A Minibinder for a Bacterial Histone H3 Lysine-4 Methyltransferase

How can a small protein hold a surface that is oily in one place and charged in the next? The target site, built from strands and loops, sets valine, proline and isoleucine beside tyrosines, asparagines and a cluster of lysines and arginines. A binder must bury the oily parts without leaving the polar and charged groups unsatisfied.

The target is a bacterial [histone H3]-lysine(4) N-trimethyltransferase, possibly one domain of it. Enzymes of this class add methyl groups to lysine 4 of histone H3. The binder is an 83-residue minibinder.

Target sequence: MVVYEVSLAPIYRPKIRRQRSTLHGWGVFALEDINKNKRIVTYDGEKITAKESADREDRYLRRGEIWCFRLNRRWVIDANVGGNVARFINHSCAPNCYSNIIDGTIWIIAGRSVKTSEELTYNYFTDGDKEIPCRCRPGCTNKL

Starting design: RKTAQVEDGDPDLKEIKKQFKAAYKENRKEYIKKKGGKPSKKELKEFTKNFIKAQKKKVELEYANLSPKQKKAIDKILAKTYQ

Computed backbone of the complex, before any changes:
């Protein structure tokens, strides 16, 4: 008796790359077309308490940086420690991606069809003091 | 700090169907090669059933926020694509 097992192709994630942003600083770009609602990449980093996060966020904010992403009331992911390329994905008030927490993991997900060479952006929906000017487009008056 | 906000909407089902057709063709080719001969109708049916199960799980892990309606639509694509 020979049992043939279907070879499950590996879970596929869209190819992306960090490169210089046309907006500012670094950004992350699609290297292929990405279908709507496809999971792109996790937002990785050190899992810390909300209290510890508050201390780190204060220091990051003084440098104009936002690395922390809320998981829930208790936990935060700090991408400055052990993070991946997702930490370079920029904010936009009119983004092409969104974020969702699925089974305790933060995902960046295509919010529409994203074309090859487009910069990935999502709305950060920050819940802090809103001190960093948004630069997602010329003349944006929002703050992060 | 950043917080999550989910957006709704359907994926492009035409692209998903195209991907399934390509994957089935390649996997069926490999199955026949490894078997070393022409499979029976029963063997091919069982292979196809297992492939559909595996591909459905793969789609659920590659996409987010699939509603019951969207999952049903994908099931119909799988049922129609593999005959």
């Amino acid at each position: 008796m020979v049992v043939y097992e279907v070879s499950l192709a590996p879970i596929y994630r869209p190819k992306i790359r960090r490169q210089r942003s046309t907006l500012h600083g670094w950004g992350v770009f699609a290297l292929e077309d990405i279908n709507k609602n496809k999971r792109i990449v996790t937002y990785d980093g050190e899992k810390i308490t909300a209290k510890e996060s508050a201390d780190r966020e204060d220091r990051y904010l003084r440098r104009g940086e936002i690395w922390c992403f809320r998981l829930n009331r208790r936990w935060v992911i700090d991408a400055n420690v052990g993070g991946n390329v997702a930490r370079f994905i920029n904010h936009s008030c009119a983004p092409n991606c969104y974020s969702n927490i699925i089974d305790g993991t933060i995902w960046i997900i295509a919010g529409r069809s994203v074309k090859t060479s487009e910069e990935l952006t999502y709305n950060y929906f920050t819940d802090g003091d809103k001190e960093i000017p948004c630069r997602c487009r010329p003349g944006c008056t929002n703050k992060l | 700090r950043k917080t999550a906000q989910v957006e709704d909407g359907d994926p492009d089902l035409k692209e998903i169907k195209k991907q399934f057709k390509a994957a089935y063709k390649e996997n069926r080719k490999e199955y026949i090669k490894k078997k070393g001969g022409k499979p029976s109708k029963k063997e091919l049916k069982e292979f196809t059933k297992n492939f559909i199960k595996a591909q459905k799980k793969k789609v659920e892990l590659e996409y987010a926020n699939l509603s019951p309606k969207q999952k049903k639509a994908i099931d119909k694509i799988l049922a129609k694509t593999y005959q």

Every structure and every outcome here is computed, not measured. Each step alters the incumbent, the best design so far. A variant that comes out ahead becomes the incumbent with all its substitutions; otherwise all of them are dropped.

The first step is E7M/K58R, one substitution in the N-terminal loop and one in helix 2. The variant comes out ahead in the prediction and becomes the incumbent. Glu7 packs on the target's Tyr98; Met7 does too, and adds Gly111. Lys58 packs on the target's Leu8, Ala9 and Ile11, while Arg58 keeps Ile11 and hydrogen-bonds through its side chain to the backbone of Ala9 and Pro10. Arginine's extra hydrogen-bonding capacity may help, but the two changes cannot be separated.

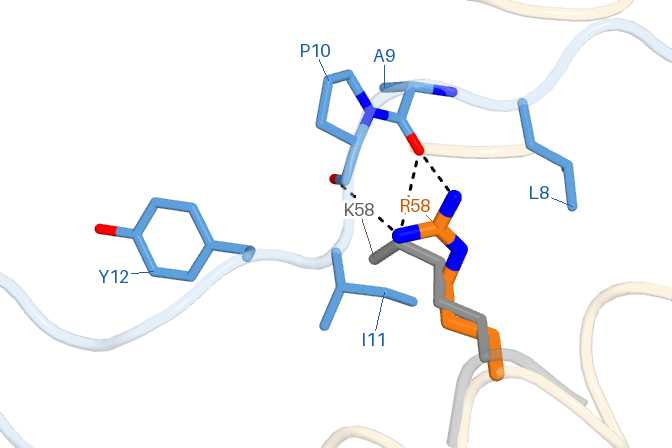
K58R with the target's Leu8, Ala9, Pro10, Ile11 and Tyr12; the old side chain is gray, the new one orange and the target's residues blue. In every panel, a dashed line is a polar contact in that particular model; some don't hold up in repeat predictions, and the text doesn't count them.

Step two combines K2P and M7E in the N-terminal loop with N27D and K35A in helix 1. It too comes out ahead in the prediction, so all four are kept, and position 7 is glutamate again. Lys2 gives up hydrogen bonds to the target's Tyr43 and Tyr122 and packing around them; Pro2 makes only slight contact. Glu7 lacks the packing on Tyr98 that Met7 had. In exchange, Asp27 hydrogen-bonds to and packs on the target's Tyr4, and Ala35 packs on Val2. Perhaps the new helix contacts outweigh the lost loop contacts, though no single substitution can take the credit.

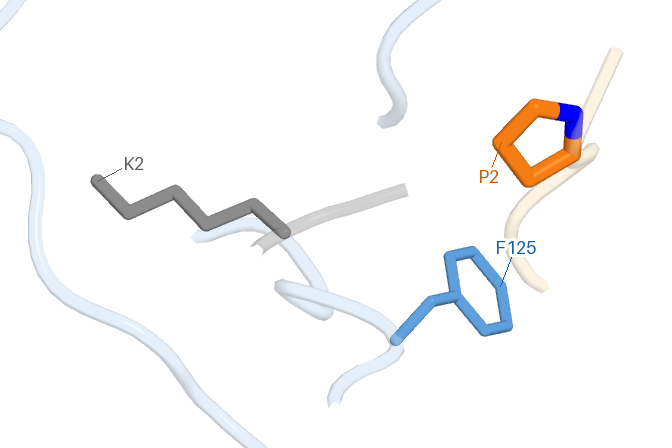
K2P with the target's Phe125, the old binder laid onto the new pose.

Next comes L61R/Y63E, at the end of helix 2 and in the loop after it. The variant falls far behind in the prediction, and the incumbent stays. Leu61 packs on the target's Leu8 and Ile11, and its backbone hydrogen-bonds to Arg13 and Arg39. Tyr63 hydrogen-bonds to Asn35, packs on Asn35, Asn37 and Lys38, and bonds through its backbone to Arg39. The variant has no reliable predicted pose, so its contacts cannot be read. A likely difficulty is the charge that Arg61 brings to an oily contact.

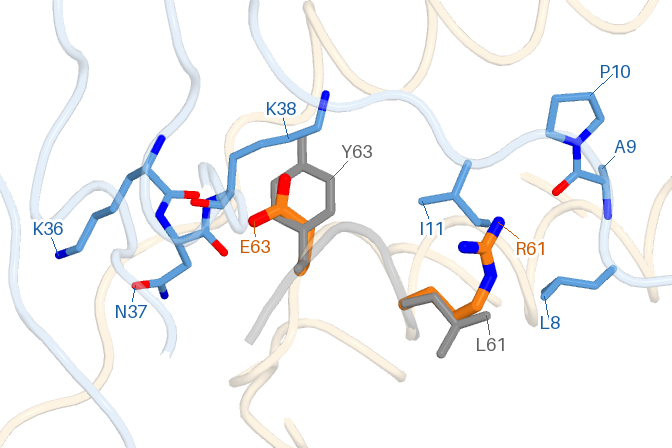
L61R and Y63E near the target's Leu8, Ala9, Pro10, Ile11, Lys36, Asn37 and Lys38, the variant laid onto the earlier design's pose.

Step four is Y63F alone, which removes a single hydroxyl group. It comes out far behind in the prediction and is dropped. Phe63 still packs on the target's Asn35, Asn37 and Lys38 and keeps the backbone hydrogen bond to Arg39; what goes is the side-chain hydrogen bond to Asn35. The binder's Asp27 and Glu43 also lose contacts elsewhere in the interface. The missing hydroxyl is the probable root of the loss, since nothing else was substituted.

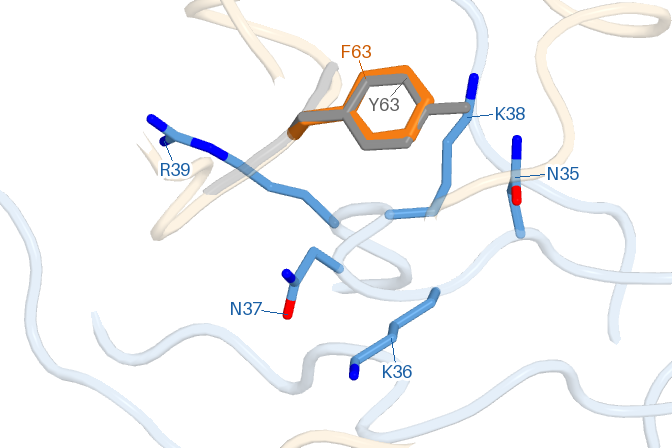
Y63F with the target's Asn35, Lys36, Asn37, Lys38 and Arg39.

In step five, Q19E places a negative charge in helix 1. The prediction puts it level with the incumbent, which therefore stays. Gln19 only grazes the target's Lys38, whereas Glu19 forms a salt bridge with it. Yet the binder's Glu62 loses its own salt bridge to the same lysine, so the change looks like an exchange of partners rather than a gain.

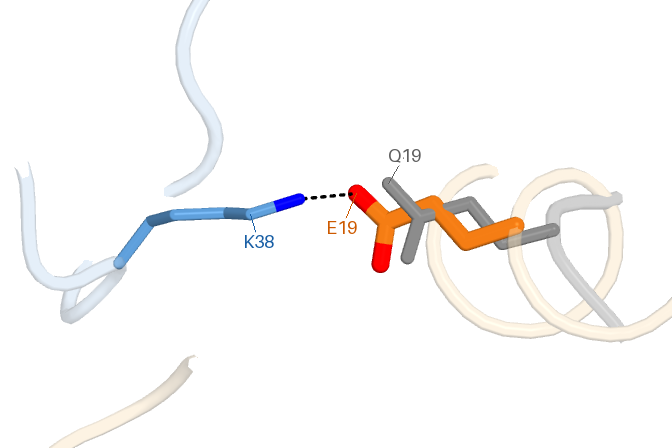
Q19E with the target's Lys38.

The sixth step, R1W/D12M/A54V/L66N, touches three loop positions and, at Ala54, helix 2. It lands far behind in the prediction and is discarded. In the incumbent, Arg1 and Leu66 have no steady contact, Asp12 offers a backbone hydrogen bond to the target's Asn35, and Ala54 lightly meets Tyr4 and Val6. With no dependable pose for the variant, the contacts do not explain the size of the loss.

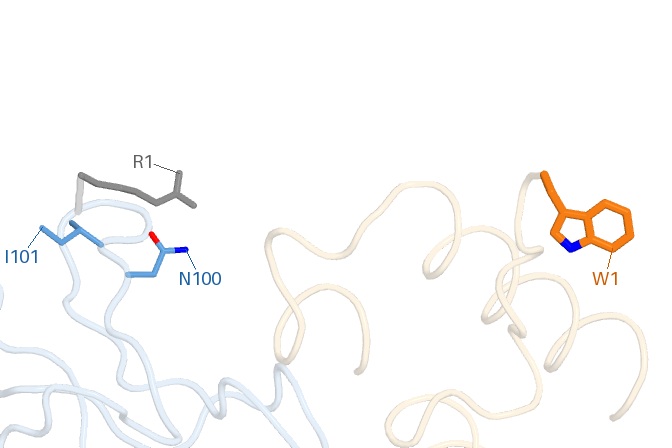
R1W near the target's Asn100 and Ile101, the variant laid onto the earlier design's pose.

Step seven is G9D/R58T, in the N-terminal loop and helix 2. Again the variant is far behind in the prediction, and the incumbent holds. Asp9 gains a salt bridge, packing and a backbone hydrogen bond, all with the target's Lys36. Thr58 makes only slight contact with Ala9 and Ile11, little different from Arg58 in this incumbent's pose. Asp27 and Glu43 lose their contacts with the target's Tyr4 and Met1. The local contacts improve while the prediction worsens, and nothing in them clearly says why.

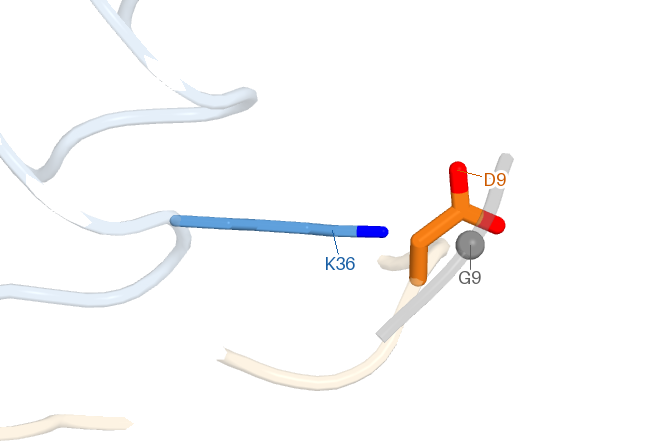
G9D with the target's Lys36.

Step eight, E7L/E60D/E62A, alters one loop residue and two in helix 2. It comes out far behind in the prediction, so none of it is kept. Glu7 hardly meets the target, and Glu60 contributes a backbone hydrogen bond to Arg39. Glu62 does much more: its side chain hydrogen-bonds to the backbone of the target's Tyr12 and forms a salt bridge with Lys38, and its backbone pairs with Arg39. The variant's pose is unreliable, but alanine cannot supply the charge or the side-chain hydrogen bond, which may account for part of the loss.

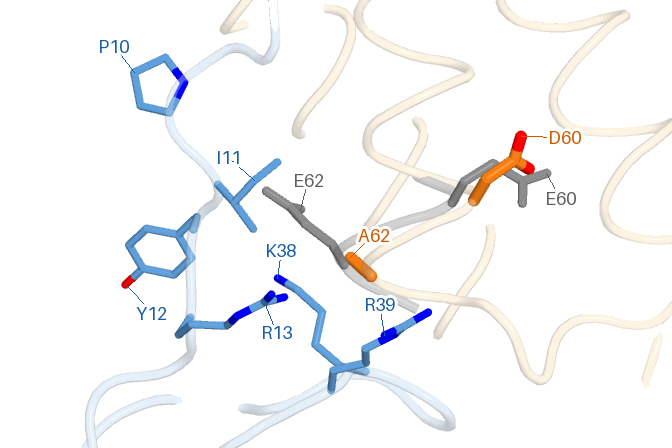
E60D and E62A near the target's Pro10, Ile11, Tyr12, Arg13, Lys38 and Arg39, the variant laid onto the earlier design's pose.

Step nine joins A4Y in the N-terminal loop, N65T in the loop after helix 2, and Q70T in helix 3. Despite a large new side chain, it is far behind in the prediction and goes no further. The binder's Tyr4 packs on the target's Pro95, Cys97, Tyr98, Asn123 and Phe125 and hydrogen-bonds to the backbone of Cys97 and Tyr98. Meanwhile Asn65's side-chain hydrogen bonds to Tyr98 and Asn100 vanish, leaving Thr65 a backbone bond to Asn37, and Gln70 loses a faint touch on Asn37. Losing the polar contacts at 65 may matter more than the aromatic gain.

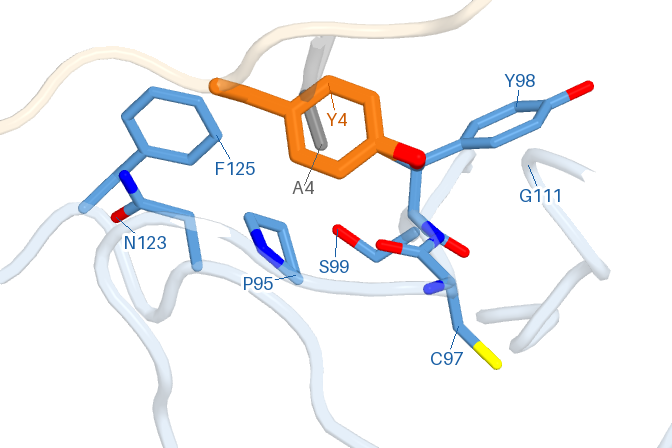
A4Y with the target's Pro95, Cys97, Tyr98, Ser99, Gly111, Asn123 and Phe125.

Step ten is A4G/R58A/L61F/Y63R. It trails far behind in the prediction, leaving the incumbent in place. Ala4 has no steady contact and Arg58 only a slight one, but Leu61 and Tyr63 hold the oily and asparagine-rich parts of the site described earlier. No trustworthy pose emerges. Arg63 would set a positive charge near the target's Lys38, a plausible source of repulsion.

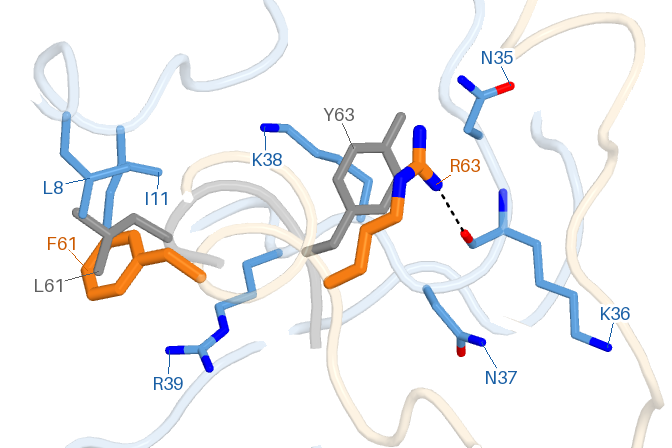
L61F and Y63R with the target's Leu8, Ile11, Asn35, Lys36, Asn37, Lys38 and Arg39.

Step eleven is K57S/Y63W/A64F, running from helix 2 into the following loop. This variant is also far behind in the prediction and is rejected. Lys57 has no steady contact. Ala64 packs on the target's Ile109 and pairs backbone to backbone with Asn37. The new pose is too uncertain to interpret, but phenylalanine is much larger than alanine and may not fit there.

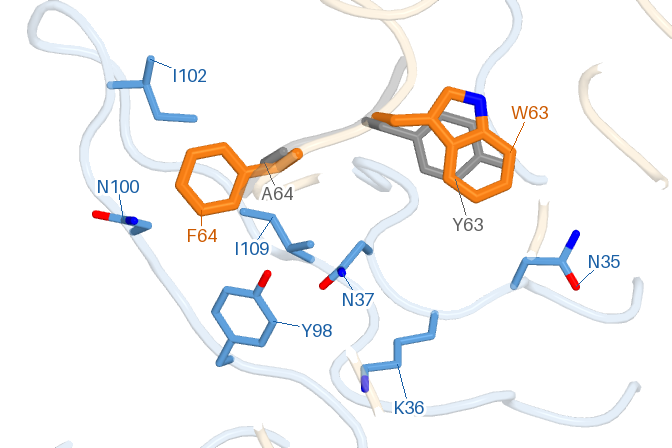
Y63W and A64F with the target's Asn35, Lys36, Asn37, Tyr98, Asn100, Ile102 and Ile109.

Step twelve makes one change, Y31I, in helix 1. It comes out ahead in the prediction and becomes the incumbent. This is surprising at first sight: Tyr31 packs on the target's Val2 and hydrogen-bonds to its backbone, while Ile31 has no steady contact. Asp27 and Glu43 also lose contacts. Elsewhere, though, Glu30 gains hydrogen bonds to Ser7, and Lys34 gains one to the backbone of Glu5. The benefit may come through these neighbors, but the contacts do not settle it.

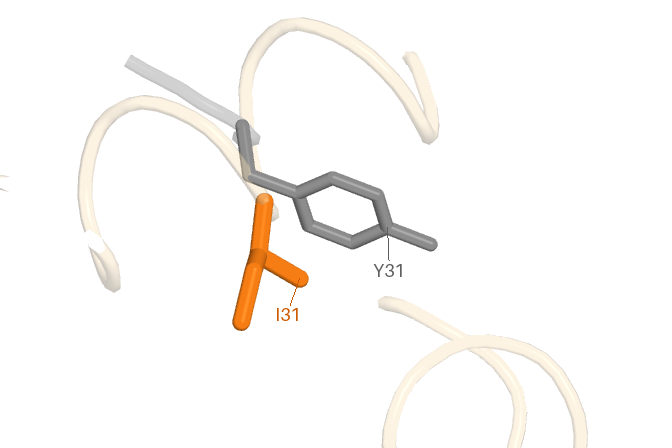
Y31I, the old binder laid onto the new pose, with no target residue close enough to be drawn.

Step thirteen is A4E/F51Y/E60M, one loop change and two in helix 2. The prediction places it far behind, and the incumbent remains. Little changes at the substituted positions: Tyr51 still packs on the target's Val6, Met60 keeps the backbone hydrogen bond to Arg39, and Glu4 makes no steady contact. Glu30 loses its hydrogen bonds to Ser7. These shifts do not clearly explain so large a loss.

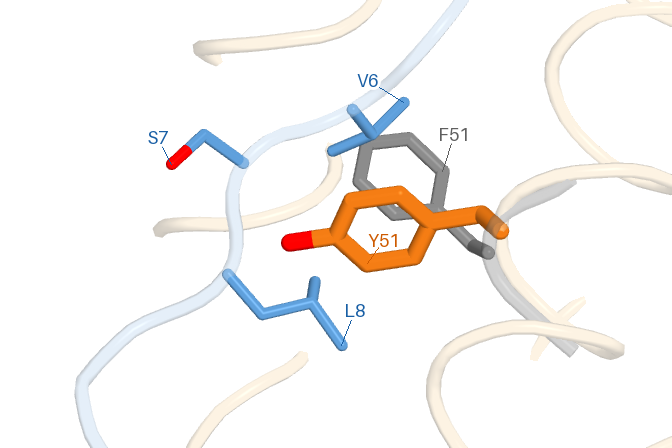
F51Y with the target's Val6, Ser7 and Leu8.

Step fourteen brings E15M in helix 1 together with E43S, R58Y and E62Q in helix 2. It is far behind in the prediction and is set aside. Met15 gains packing on the target's Asn35, but Ser43 loses Tyr4, and Tyr58 gives up Arg58's hydrogen bond to the backbone of Pro10. Gln62 keeps its hydrogen bond to the backbone of Tyr12, yet holds Lys38 by a hydrogen bond instead of a salt bridge. The lost charge pairing at 62 is one likely contributor among several.

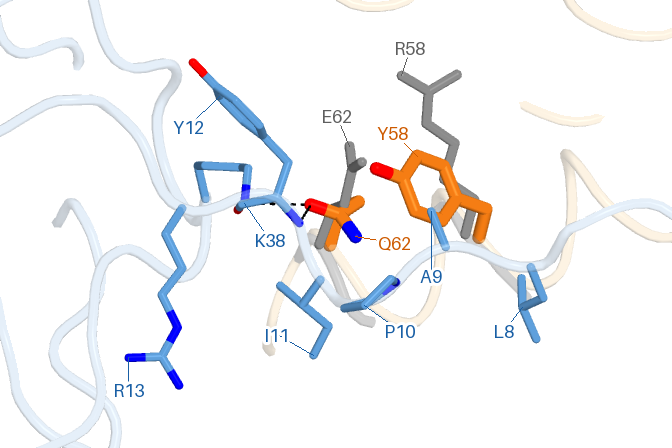
R58Y and E62Q with the target's Leu8, Ala9, Pro10, Ile11, Tyr12, Arg13 and Lys38.

In step fifteen, P2R and P11V alter the N-terminal loop and A64G the loop after helix 2. The variant comes out behind in the prediction, by a plain rather than a large margin, and is not adopted. Arg2 gains much, with hydrogen bonds to the target's Tyr43, Tyr122 and Tyr124 and wide packing. Val11 differs little from Pro11. Gly64 keeps its backbone pairing with Asn37 but loses the packing on Ile109, as expected when a methyl group is removed. That may be part of the cost.

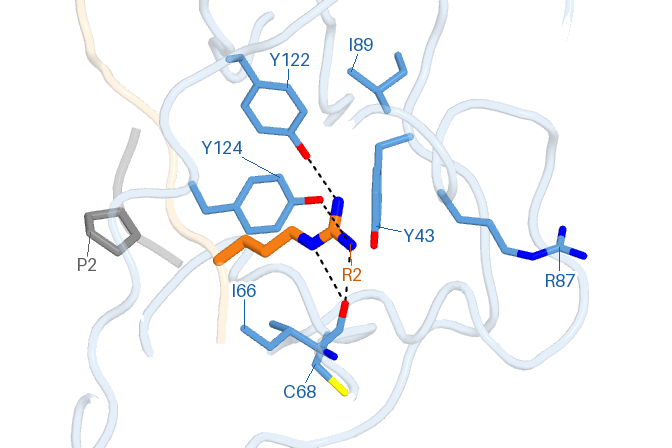
P2R with the target's Tyr43, Ile66, Cys68, Arg87, Ile89, Tyr122 and Tyr124, the old binder laid onto the new pose.

Step sixteen is T3S/E30T/N65D: the N-terminal loop, helix 1 and the loop after helix 2. It comes out ahead in the prediction, and all three substitutions are carried forward. Ser3 makes no steady contact, and Thr30 gives up Glu30's hydrogen bonds to the target's Ser7. Asp65 keeps the hydrogen bonds to Tyr98 and Asn100 and now packs on Tyr98. Its negative charge may strengthen those hydrogen bonds, though the three changes remain tied together.

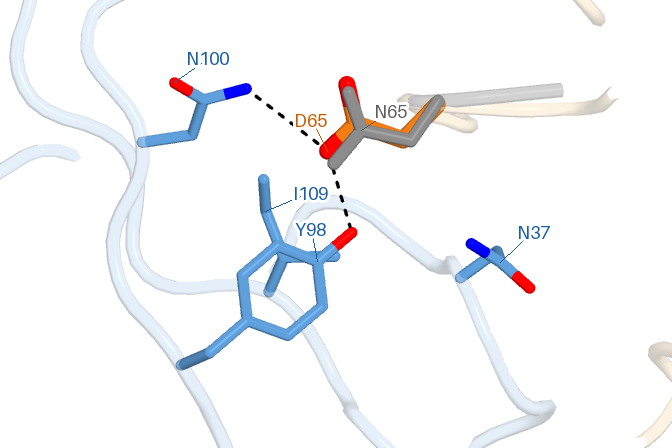
N65D with the target's Asn37, Tyr98, Asn100 and Ile109.

Step seventeen is G9Y/D10E/D65N/T81N, in both loops and helix 3. It drops far behind in the prediction, and the incumbent stands. Tyr9 packs on the target's Lys36, Asn37 and Tyr98, and its backbone hydrogen-bonds to Asn37. Glu10 and Asn81 change almost nothing. Asn65 keeps its hydrogen bond to Asn100 but loses both the bond to and the packing on Tyr98, a loss that may outweigh what Tyr9 adds.

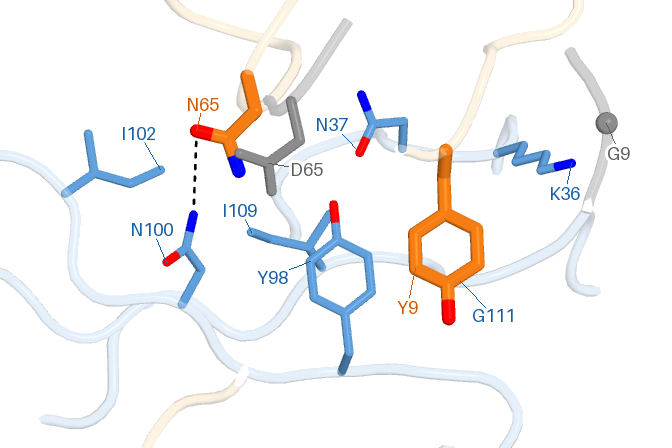
G9Y and D65N with the target's Lys36, Asn37, Tyr98, Asn100, Ile102, Ile109 and Gly111.

The best design overall is therefore the one from step sixteen, which comes out far ahead of the starting design in the prediction. It differs from the start by K2P, T3S, N27D, E30T, Y31I, K35A, K58R and N65D.

Final design: RPSAQVEDGDPDLKEIKKQFKAAYKEDRKTIIKKAGGKPSKKELKEFTKNFIKAQKKRVELEYADLSPKQKKAIDKILAKTYQ

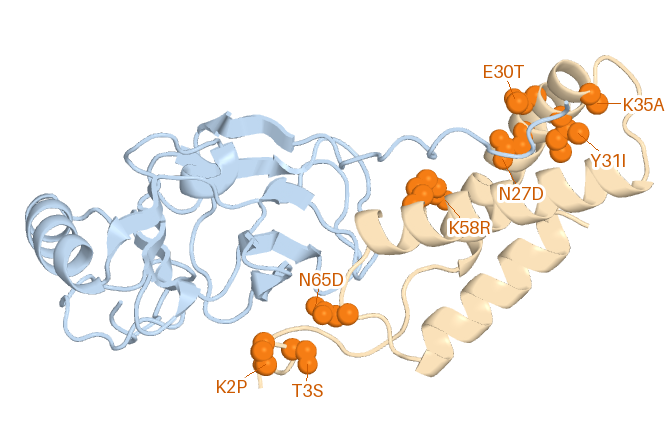
The whole final complex, target pale blue and binder pale orange, with the side chains that differ from the start as orange spheres.

What does this target want from a binder? The predictions favor an interface carried by the end of helix 2 and the loop that follows. The clearest need is tyrosine at 63, packed among Asn35, Asn37 and Lys38 with its hydroxyl intact: phenylalanine alone costs a great deal, and glutamate, arginine and tryptophan fail in company. The other lessons are less certain, because those substitutions came in groups. Position 61 appears to want leucine against Leu8 and Ile11, and 62 a glutamate for Lys38 and the backbone of Tyr12. Position 64 seems to want a small alanine, and 65 an aspartate facing Tyr98 and Asn100. Arginine at 58 is the only replacement for lysine there to appear in a variant that came out ahead. Phe47 and Phe51 supply oily surface for the target's Tyr4 and Val6.

At the edges, less contact can be better: isoleucine at 31 comes out ahead alone, although it touches nothing steadily. The predictions advise against disturbing the 61 to 65 stretch, and against judging a substitution by new contacts alone. Tyrosine at 4, aspartate or tyrosine at 9 and arginine at 2 all gain contacts, yet each belongs to a variant that falls behind.